The target was an ANR family transcriptional regulator from Budvicia aquatica, possibly a single domain of the full protein, and the binder was a nanobody.

Target sequence: MMSQRVLTWSGSNYSELARVAAEKERAHDWVEAITQWEQAAYMAKFPENRAWATARAEACRHRCAQTRRGLT

Starting nanobody: QVQLQESGGGLVQAGGSLRLSCAASGTIVSKNFVGWYRQAPGKEREFVATIFTGGSTNYADSVKGRFTISRDNAKNTVYLQMNSLKPEDTAVYYCAVIEFDVLYSGRRRVYWGQGTQVTVSS

Predicted structure:
Amino acid sequence: MMSQRVLTWSGSNYSELARVAAEKERAHDWVEAITQWEQAAYMAKFPENRAWATARAEACRHRCAQTRRGLT
Amino acid sequence: QVQLQESGGGLVQAGGSLRLSCAASGTIVSKNFVGWYRQAPGKEREFVATIFTGGSTNYADSVKGRFTISRDNAKNTVYLQMNSLKPEDTAVYYCAVIEFDVLYSGRRRVYWGQGTQVTVSS
Repeated sequence: MMSQRVLTWSGSNYSELARVAAEKERAHDWVEAITQWEQAAYMAKFPENRAWATARAEACRHRCAQTRRGLT
Repeated sequence: QVQLQESGGGLVQAGGSLRLSCAASGTIVSKNFVGWYRQAPGKEREFVATIFTGGSTNYADSVKGRFTISRDNAKNTVYLQMNSLKPEDTAVYYCAVIEFDVLYSGRRRVYWGQGTQVTVSS
């Protein structure tokens, strides 16, 4: 049984995961950025944070696909 | 294919310490969520600890301050150092890996080890 206190601490973990994801995104490390954004979304306590992280992961996926096709 | 092998369980007196290991193959522990879960007889499996790709950690309140999760990327292994053990910590401890799909949003896979028994006597 997971306690509700584990979920409360998740807000702190979200911020750290999102910060690292953004750093990877800015560095164009698309695979790692996607992974980190998806993990941030999984840990997000608040719906707005989950939605943001999900959108960033998807943006990184599109950039990754463009790079592999040589479009950027 | 992903394989997870737990080791380090055993019988220990209350107040004692154990270190569990989860050796992984077919997945990279530094690129995924890796965690420990436990299941006592007659109870549902419960969360114990997680280590994230960036190295940050999360713990169940019942183990916070007593247990430490860590990883050795060169050995592709995750550890659970358990100190100040209590009879209530008696359970089968499972390693789990949550792999997040790079290509498909929202898709993830959970892999479980076989478990290692921890028994804490009073």

The site was largely helical. It mixed nonpolar and aromatic target residues, including L17, V20, V31, I34, Y42 and M43, with polar ones such as E16, Q36, E38, Q39, E58 and R61. A loop near the target's N terminus added W9, S10 and N13.

All structures, and every judgment of whether an edit strengthened, weakened or preserved binding, came from computation rather than measurement. Each variant was built on the best design so far, called the incumbent, and compared with it. Residues are numbered sequentially along each chain, not by an antibody scheme.

## Variant 1: S56Y and V102T

The variant carrying S56Y in CDR2 and V102T in CDR3 had lower predicted affinity than the starting design. One edit enlarged a small polar side chain into an aromatic one, and the other exchanged a methyl group for a hydroxyl. Neither nanobody could be placed reliably on the target, so contacts could not explain the difference.

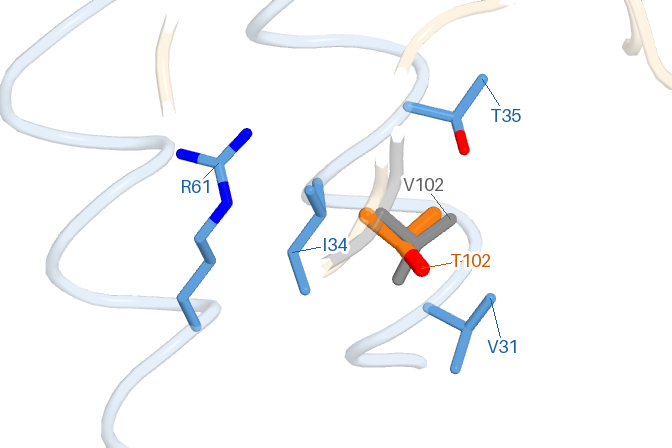
The V102T edit is shown with the old side chain in gray, the new one in orange, and target residues V31, I34, T35 and R61 in blue. The close-ups each come from a single predicted structure, whose polar contacts are dashed; a bond that most other predictions lack is treated as absent in the text.

## Variant 2: T50M

With T50M in CDR2, engagement with the target was predicted to intensify. The model now gave a credible binding pose, in which the binder's M50 rested against target W9. Methionine is longer and less polar than threonine, which probably helped it reach and cover the indole ring. This variant became the incumbent.

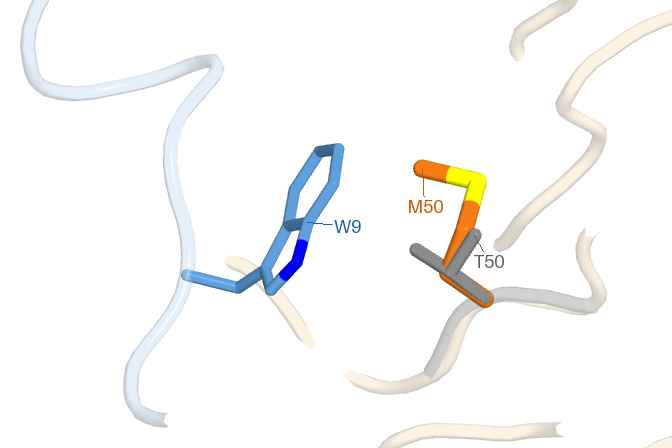
T50M is shown beside target W9, with the old binder laid onto the new pose.

## Variant 3: F33L and G106R

The combination of F33L in CDR1 and G106R in CDR3 was computed to stabilize binding. F33 had touched target W9, L17, Q39, Y42 and M43, whereas L33 kept only Y42. The backbone hydrogen bond from G106 to target E38 disappeared, and R106 found no lasting partner.

The pose also shifted. The binder's M50 reached target M43, and its F52 settled against target L17 and Q39, although its V102 left target I34 and its S105 lost a hydrogen bond to target E38. The smaller leucine may have let CDR2 take over the surface that F33 had occupied, but neither edit was tested alone. Both were carried forward.

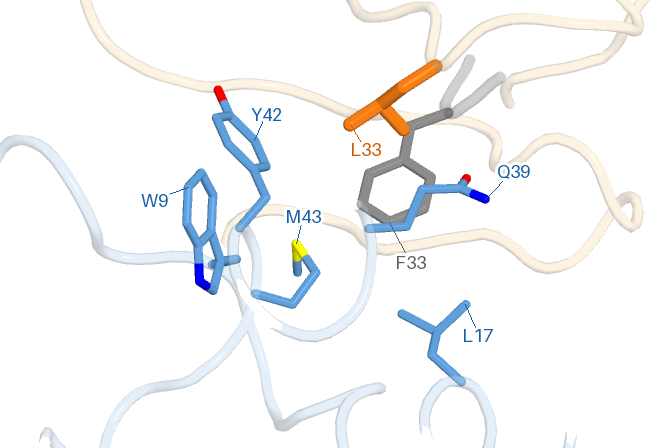
F33L is shown with target W9, L17, Q39, Y42 and M43.

## Variant 4: T53G, F100W and S105N

When T53G in CDR2 and F100W and S105N in CDR3 were introduced, predicted binding declined sharply. In the incumbent, T53 hydrogen-bonded to target Q36 and Q39, F100 lay against target E38, Q39 and Y42, and S105 hydrogen-bonded to target E58 while touching R61. The variant had no dependable pose. Glycine's flexibility or tryptophan's bulk could have been responsible, but the effects could not be separated.

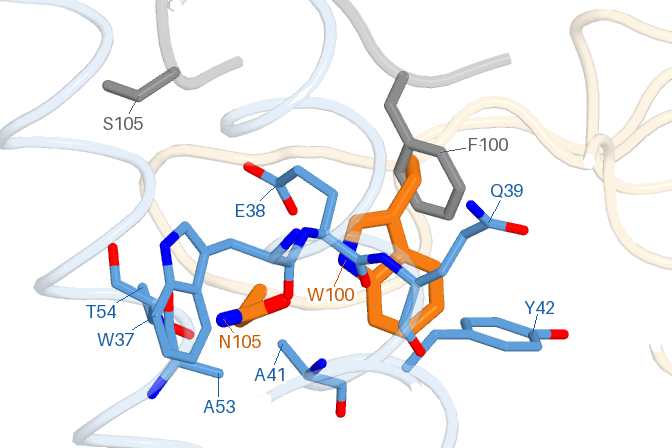
S105N and F100W are shown near target W37, E38, Q39 and Y42, with the variant laid onto the incumbent's pose.

## Variant 5: G54A and S56F

The CDR2 variant with G54A and S56F had far higher predicted affinity than the incumbent. S56 had only grazed target N13 and E16, but F56 lay across E16, L17 and V20. A54 brushed target V20 and Q36, where glycine had made no consistent contact, and the binder's N58 gained packing against target W9. Covering a nonpolar helical patch with a phenyl ring was a plausible source of the gain, though the alanine may also have contributed. Both edits entered the incumbent.

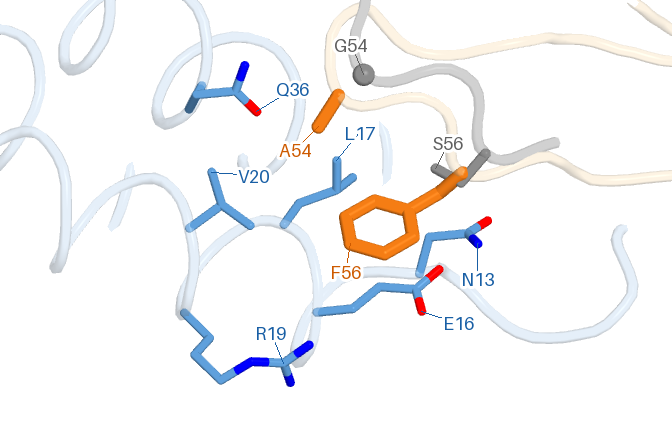
S56F and G54A are shown with target N13, E16, L17, V20 and Q36.

## Variant 6: L33R and F56L

With L33R and F56L, modelled engagement faded greatly. L56 still touched target E16 and L17 but no longer reached V20, while R33 touched target Q39 as well as Y42. The pose moved, breaking the binder's contacts from M50 to target M43, from F52 to target N13, and from the T53 backbone to target Q39.

CDR3 gained contacts with target I34 and R68 and a salt bridge from its R106 to target E58, yet these did not compensate. A charge beside a largely nonpolar surface, the loss of the ring, or both may have unseated CDR2.

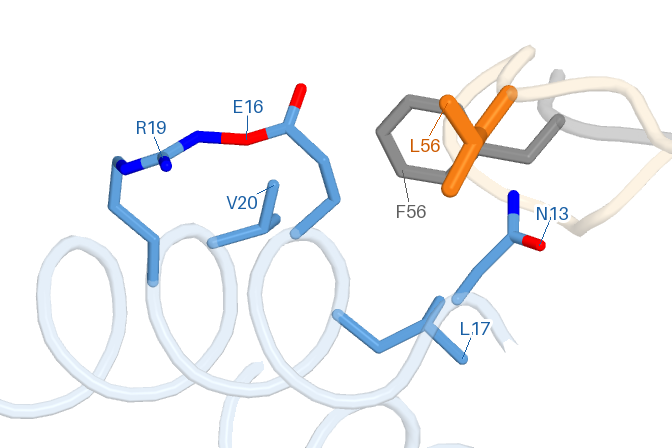
F56L is shown with target E16, L17 and V20.

## Variant 7: V102I

The CDR3 edit V102I was computed to be roughly neutral for binding. Isoleucine preserved valine's packing against target V31 and its backbone hydrogen bond to target R61, and the extra carbon reached target I34. Elsewhere, the binder's F47 met target T8, while its N58 and K64 lost packing against target W9 and S10, respectively. Gains and losses may have cancelled, and the incumbent stayed.

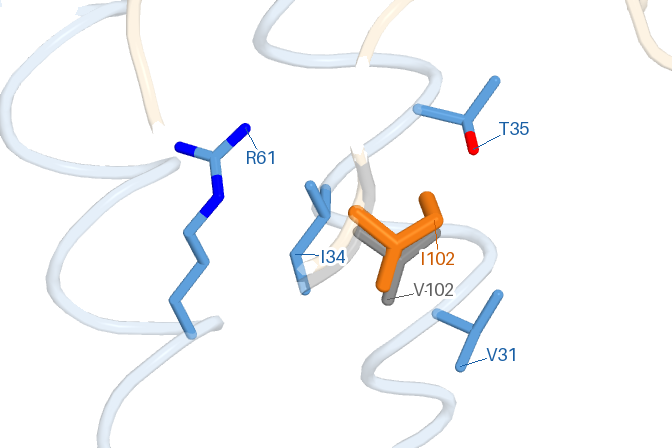
V102I is shown with target V31, I34, T35 and R61.

## Variant 8: F56Y

When F56Y was introduced into the incumbent, predicted binding declined. Tyrosine kept contact with target E16 but lost L17 and V20. Because the edit added only a hydroxyl, the likely explanation was that this polar group was costly to bury or awkward to fit, drawing the ring off the nonpolar patch. F56 was retained.

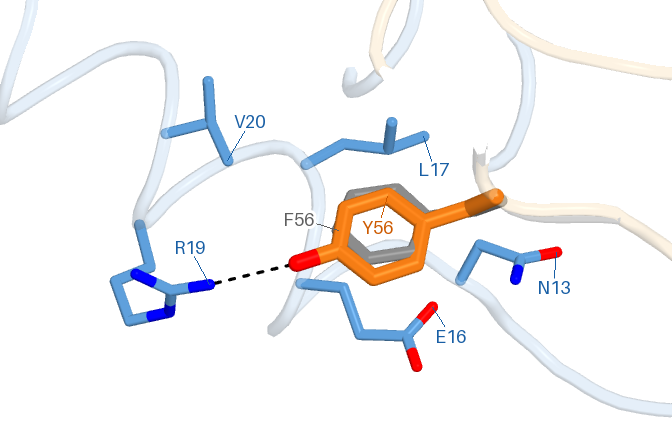
F56Y is shown with target E16, L17 and V20.

## Variant 9: I98T, D101S and V102I

The CDR3 variant with I98T, D101S and V102I had higher predicted affinity. T98 gave up the contact that I98 had made with target Y42. S101 kept aspartate's backbone hydrogen bond to target R61, and I102 again added target I34 to valine's contacts.

New backbone hydrogen bonds joined the binder's Y104 to target R61 and its R106 to target E38, and its N58 packed against target N13. Its K64 stopped packing against target S10, and its S105 lost the hydrogen bond to target E58. Since V102I alone had been neutral, the gain probably required at least one of the other edits, perhaps through a better seating of the loop. All three were carried forward.

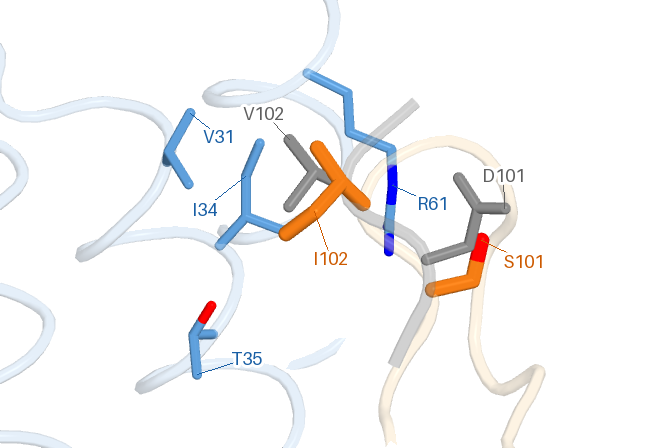
V102I and D101S are shown with target V31, I34, T35 and R61.

## Variant 10: F52V and F56G

With F52V and F56G in CDR2, engagement was expected to fade severely. F52 had spanned target N13, L17, Q39 and M43, but valine reached only the first two. G56 made a backbone hydrogen bond to target E16 in place of the ring's packing on E16 and V20. The binder's T57, N58 and D61 also lost contacts with target N13 or S10. A new salt bridge from binder K31 to target E32 apparently could not make up for removing both rings.

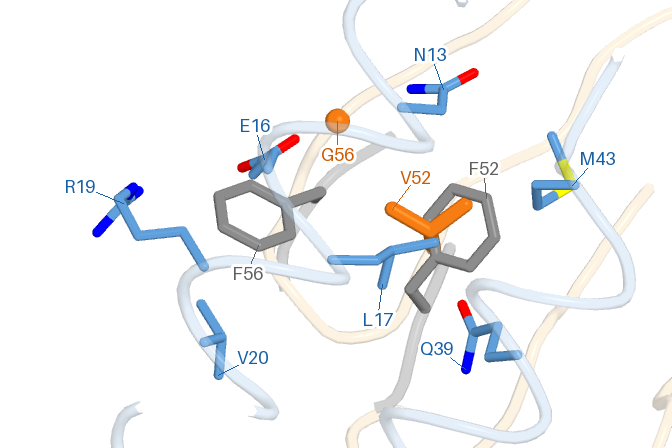
F52V and F56G are shown with target N13, E16, L17, V20, Q39 and M43.

## Variant 11: F52L

The single edit F52L was computed to destabilize binding. Like valine, leucine touched target N13 and L17 but missed Q39 and M43, although the binder's Y37 and F47 gained contact with target L7. Nonpolar character alone therefore seemed insufficient, and bridging the two target helices probably took the breadth of a ring.

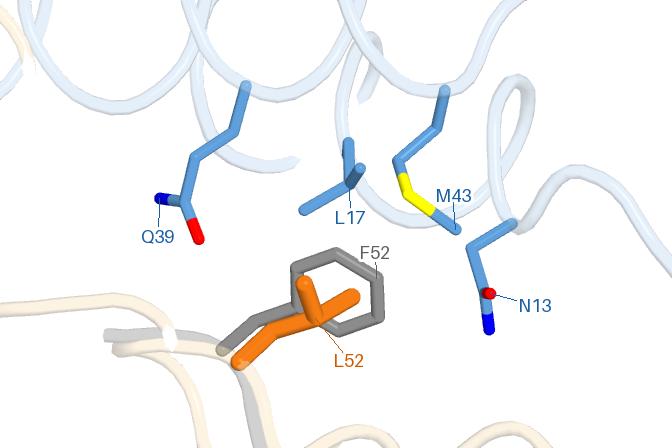
F52L is shown with target N13, L17, Q39 and M43.

## Variant 12: L33F, T53L and S105G

When L33F, T53L and S105G were introduced, predicted binding fell steeply. In the incumbent, L33 touched target Y42, T53 hydrogen-bonded to target Q36 and Q39, and S105 lay against target E58. No trustworthy pose emerged for comparison. Larger residues at binder positions 33 and 53 may have crowded the area around target Q39, but no single edit could be blamed.

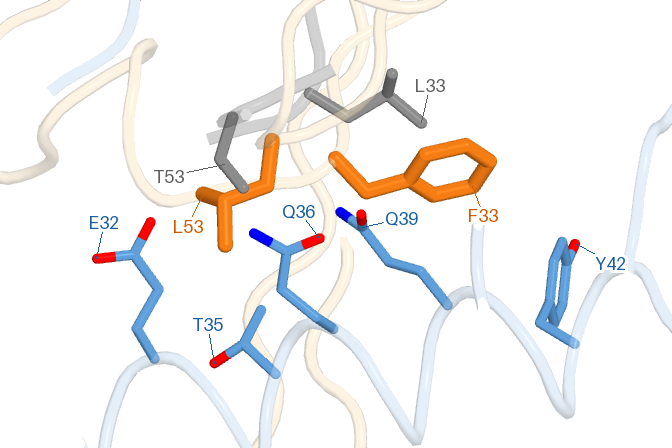
T53L and L33F are shown with target E32, T35, Q36, Q39 and Y42.

## Variant 13: Y59I and Y104N

The variant with Y59I in CDR2 and Y104N in CDR3 had predicted affinity similar to the incumbent's. Binder position 59 only skimmed target S10 with either side chain. N104 made slight contact with target R61, where Y104 had formed a backbone hydrogen bond. Among other changes, the binder's S105 regained its hydrogen bond to target E58, while its R106 lost the one to target E38. Neither tyrosine ring appeared essential, and the incumbent stayed.

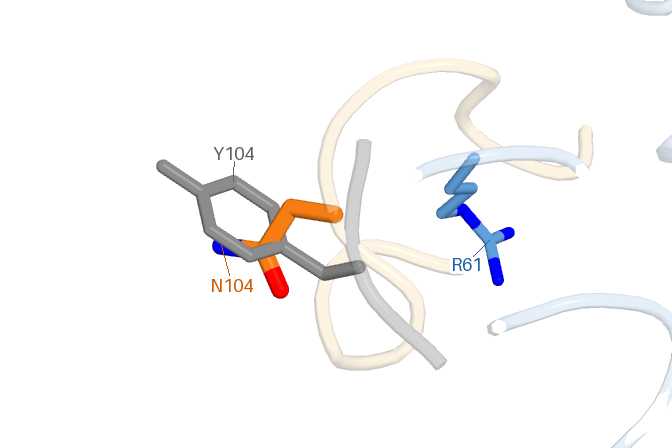
Y104N is shown beside target R61.

## Variant 14: F52D and S101D

With F52D and S101D, modelled engagement faded drastically. The variant could not be positioned with confidence, so the fate of the backbone bond from binder position 101 to target R61 was unknown. Earlier incumbents had accommodated D101, making F52D the stronger suspect. It put a short, charged side chain where a ring had covered target L17 and M43.

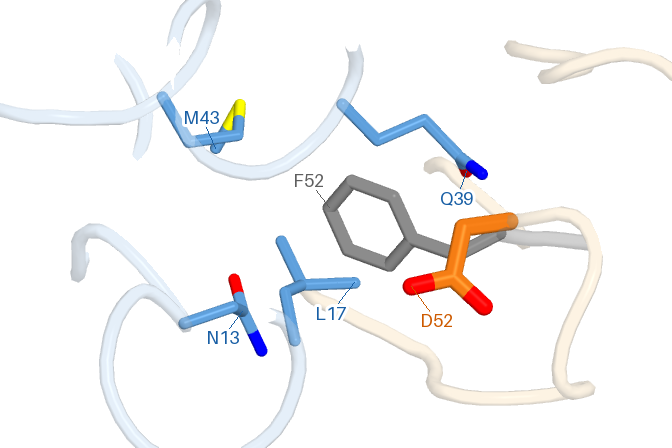
F52D is shown with target N13, L17, Q39 and M43, with the variant laid onto the incumbent's pose.

## Variant 15: F100Y and L103A

The CDR3 pair F100Y and L103A was computed to be about neutral for binding. Y100 kept contact with target E38 but lost Q39 and Y42. A103 formed a backbone hydrogen bond to target R61, which L103 had scarcely touched. Nearby, the binder's L33 reached target Q39, and its T53 traded a hydrogen bond to target Q36 for packing. The changes may have offset one another, and neither edit was kept.

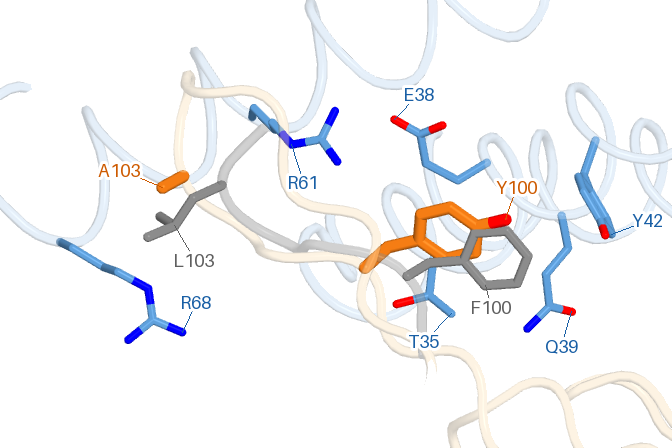
F100Y and L103A are shown with target E38, Q39, Y42 and R61.

## Variant 16: T53S

When T53S was introduced, predicted binding held steady. Serine kept the hydroxyl and preserved the hydrogen bonds to target Q36 and Q39, including the backbone bond. Packing against Q39 was lost, as was the close approach of binder R106 to the similarly charged target R50. Threonine's methyl group seemed to matter little, and the incumbent remained.

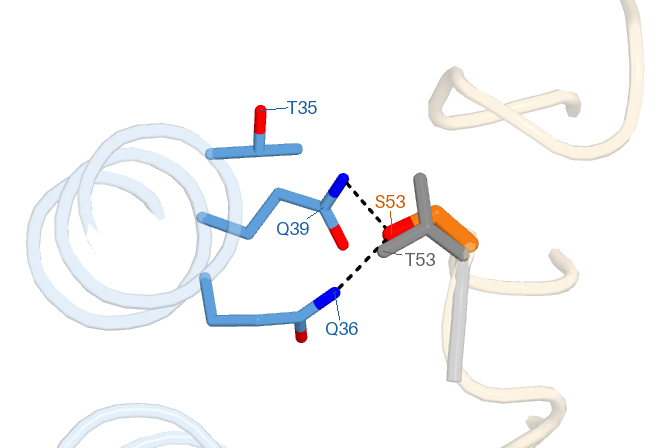
T53S is shown with target T35, Q36 and Q39.

## Variant 17: T53A, T57N and Y104F

The variant with T53A, T57N and Y104F had about the same predicted affinity as the incumbent. A53 lost the side-chain hydrogen bonds but kept the backbone bond to target Q39. N57 and F104 likewise preserved backbone bonds to target N13 and R61, respectively. The binder's F52 and N58 lost some packing, and its R108 approached the positive target R5, without evident net cost. The edited positions appeared to act mainly through their backbones, and the edits were not adopted.

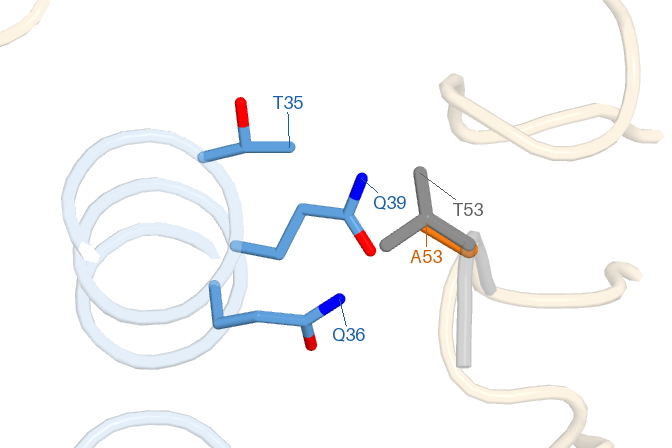
T53A is shown with target T35, Q36 and Q39.

## The resulting design

The best design overall was variant 9, which carried F33L, T50M, G54A, S56F, I98T, D101S, V102I and G106R. It was predicted to bind far better than the starting nanobody, and its interface was modelled with confidence.

Final nanobody: QVQLQESGGGLVQAGGSLRLSCAASGTIVSKNLVGWYRQAPGKEREFVAMIFTAGFTNYADSVKGRFTISRDNAKNTVYLQMNSLKPEDTAVYYCAVTEFSILYSRRRRVYWGQGTQVTVSS

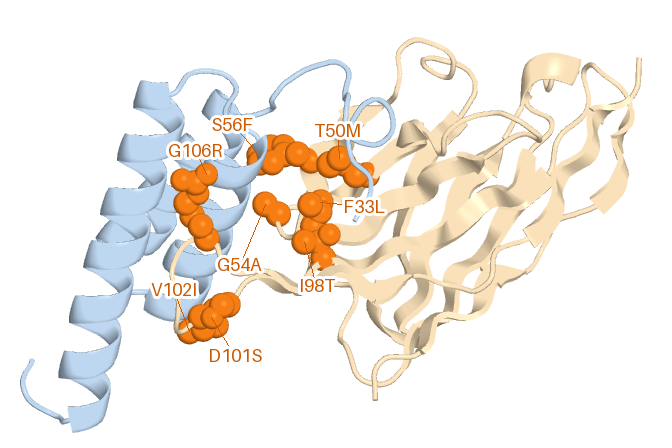
The whole final complex is shown with the target in pale blue, the binder in pale orange, and side chains that differ from the start as orange spheres.

Above all, the predictions favored a nonpolar CDR2 surface: methionine at binder position 50 against target W9 and M43, phenylalanine at 52 across target L17, Q39 and M43, and phenylalanine at 56 on target E16 and V20. Beside this core, the binder's T57, N58, D61 and K64 hydrogen-bonded to the target loop between S10 and N13, and its L33, F100 and R108 gathered around target Y42. In CDR3, I102 covered target V31 and I34 while the backbone held target R61.

The predictions tolerated threonine, serine or alanine at binder position 53, valine or isoleucine at 102, and alternative side chains at 57, 59, 103 and 104. They disfavored smaller or more polar replacements for either phenylalanine at 52 or 56. Arginine or restored phenylalanine at 33, glycine or leucine at 53, tryptophan at 100, and asparagine or glycine at 105 also warranted caution, though each was tried only alongside other edits. Variants that gained a salt bridge while losing CDR2 packing were still predicted to bind far worse.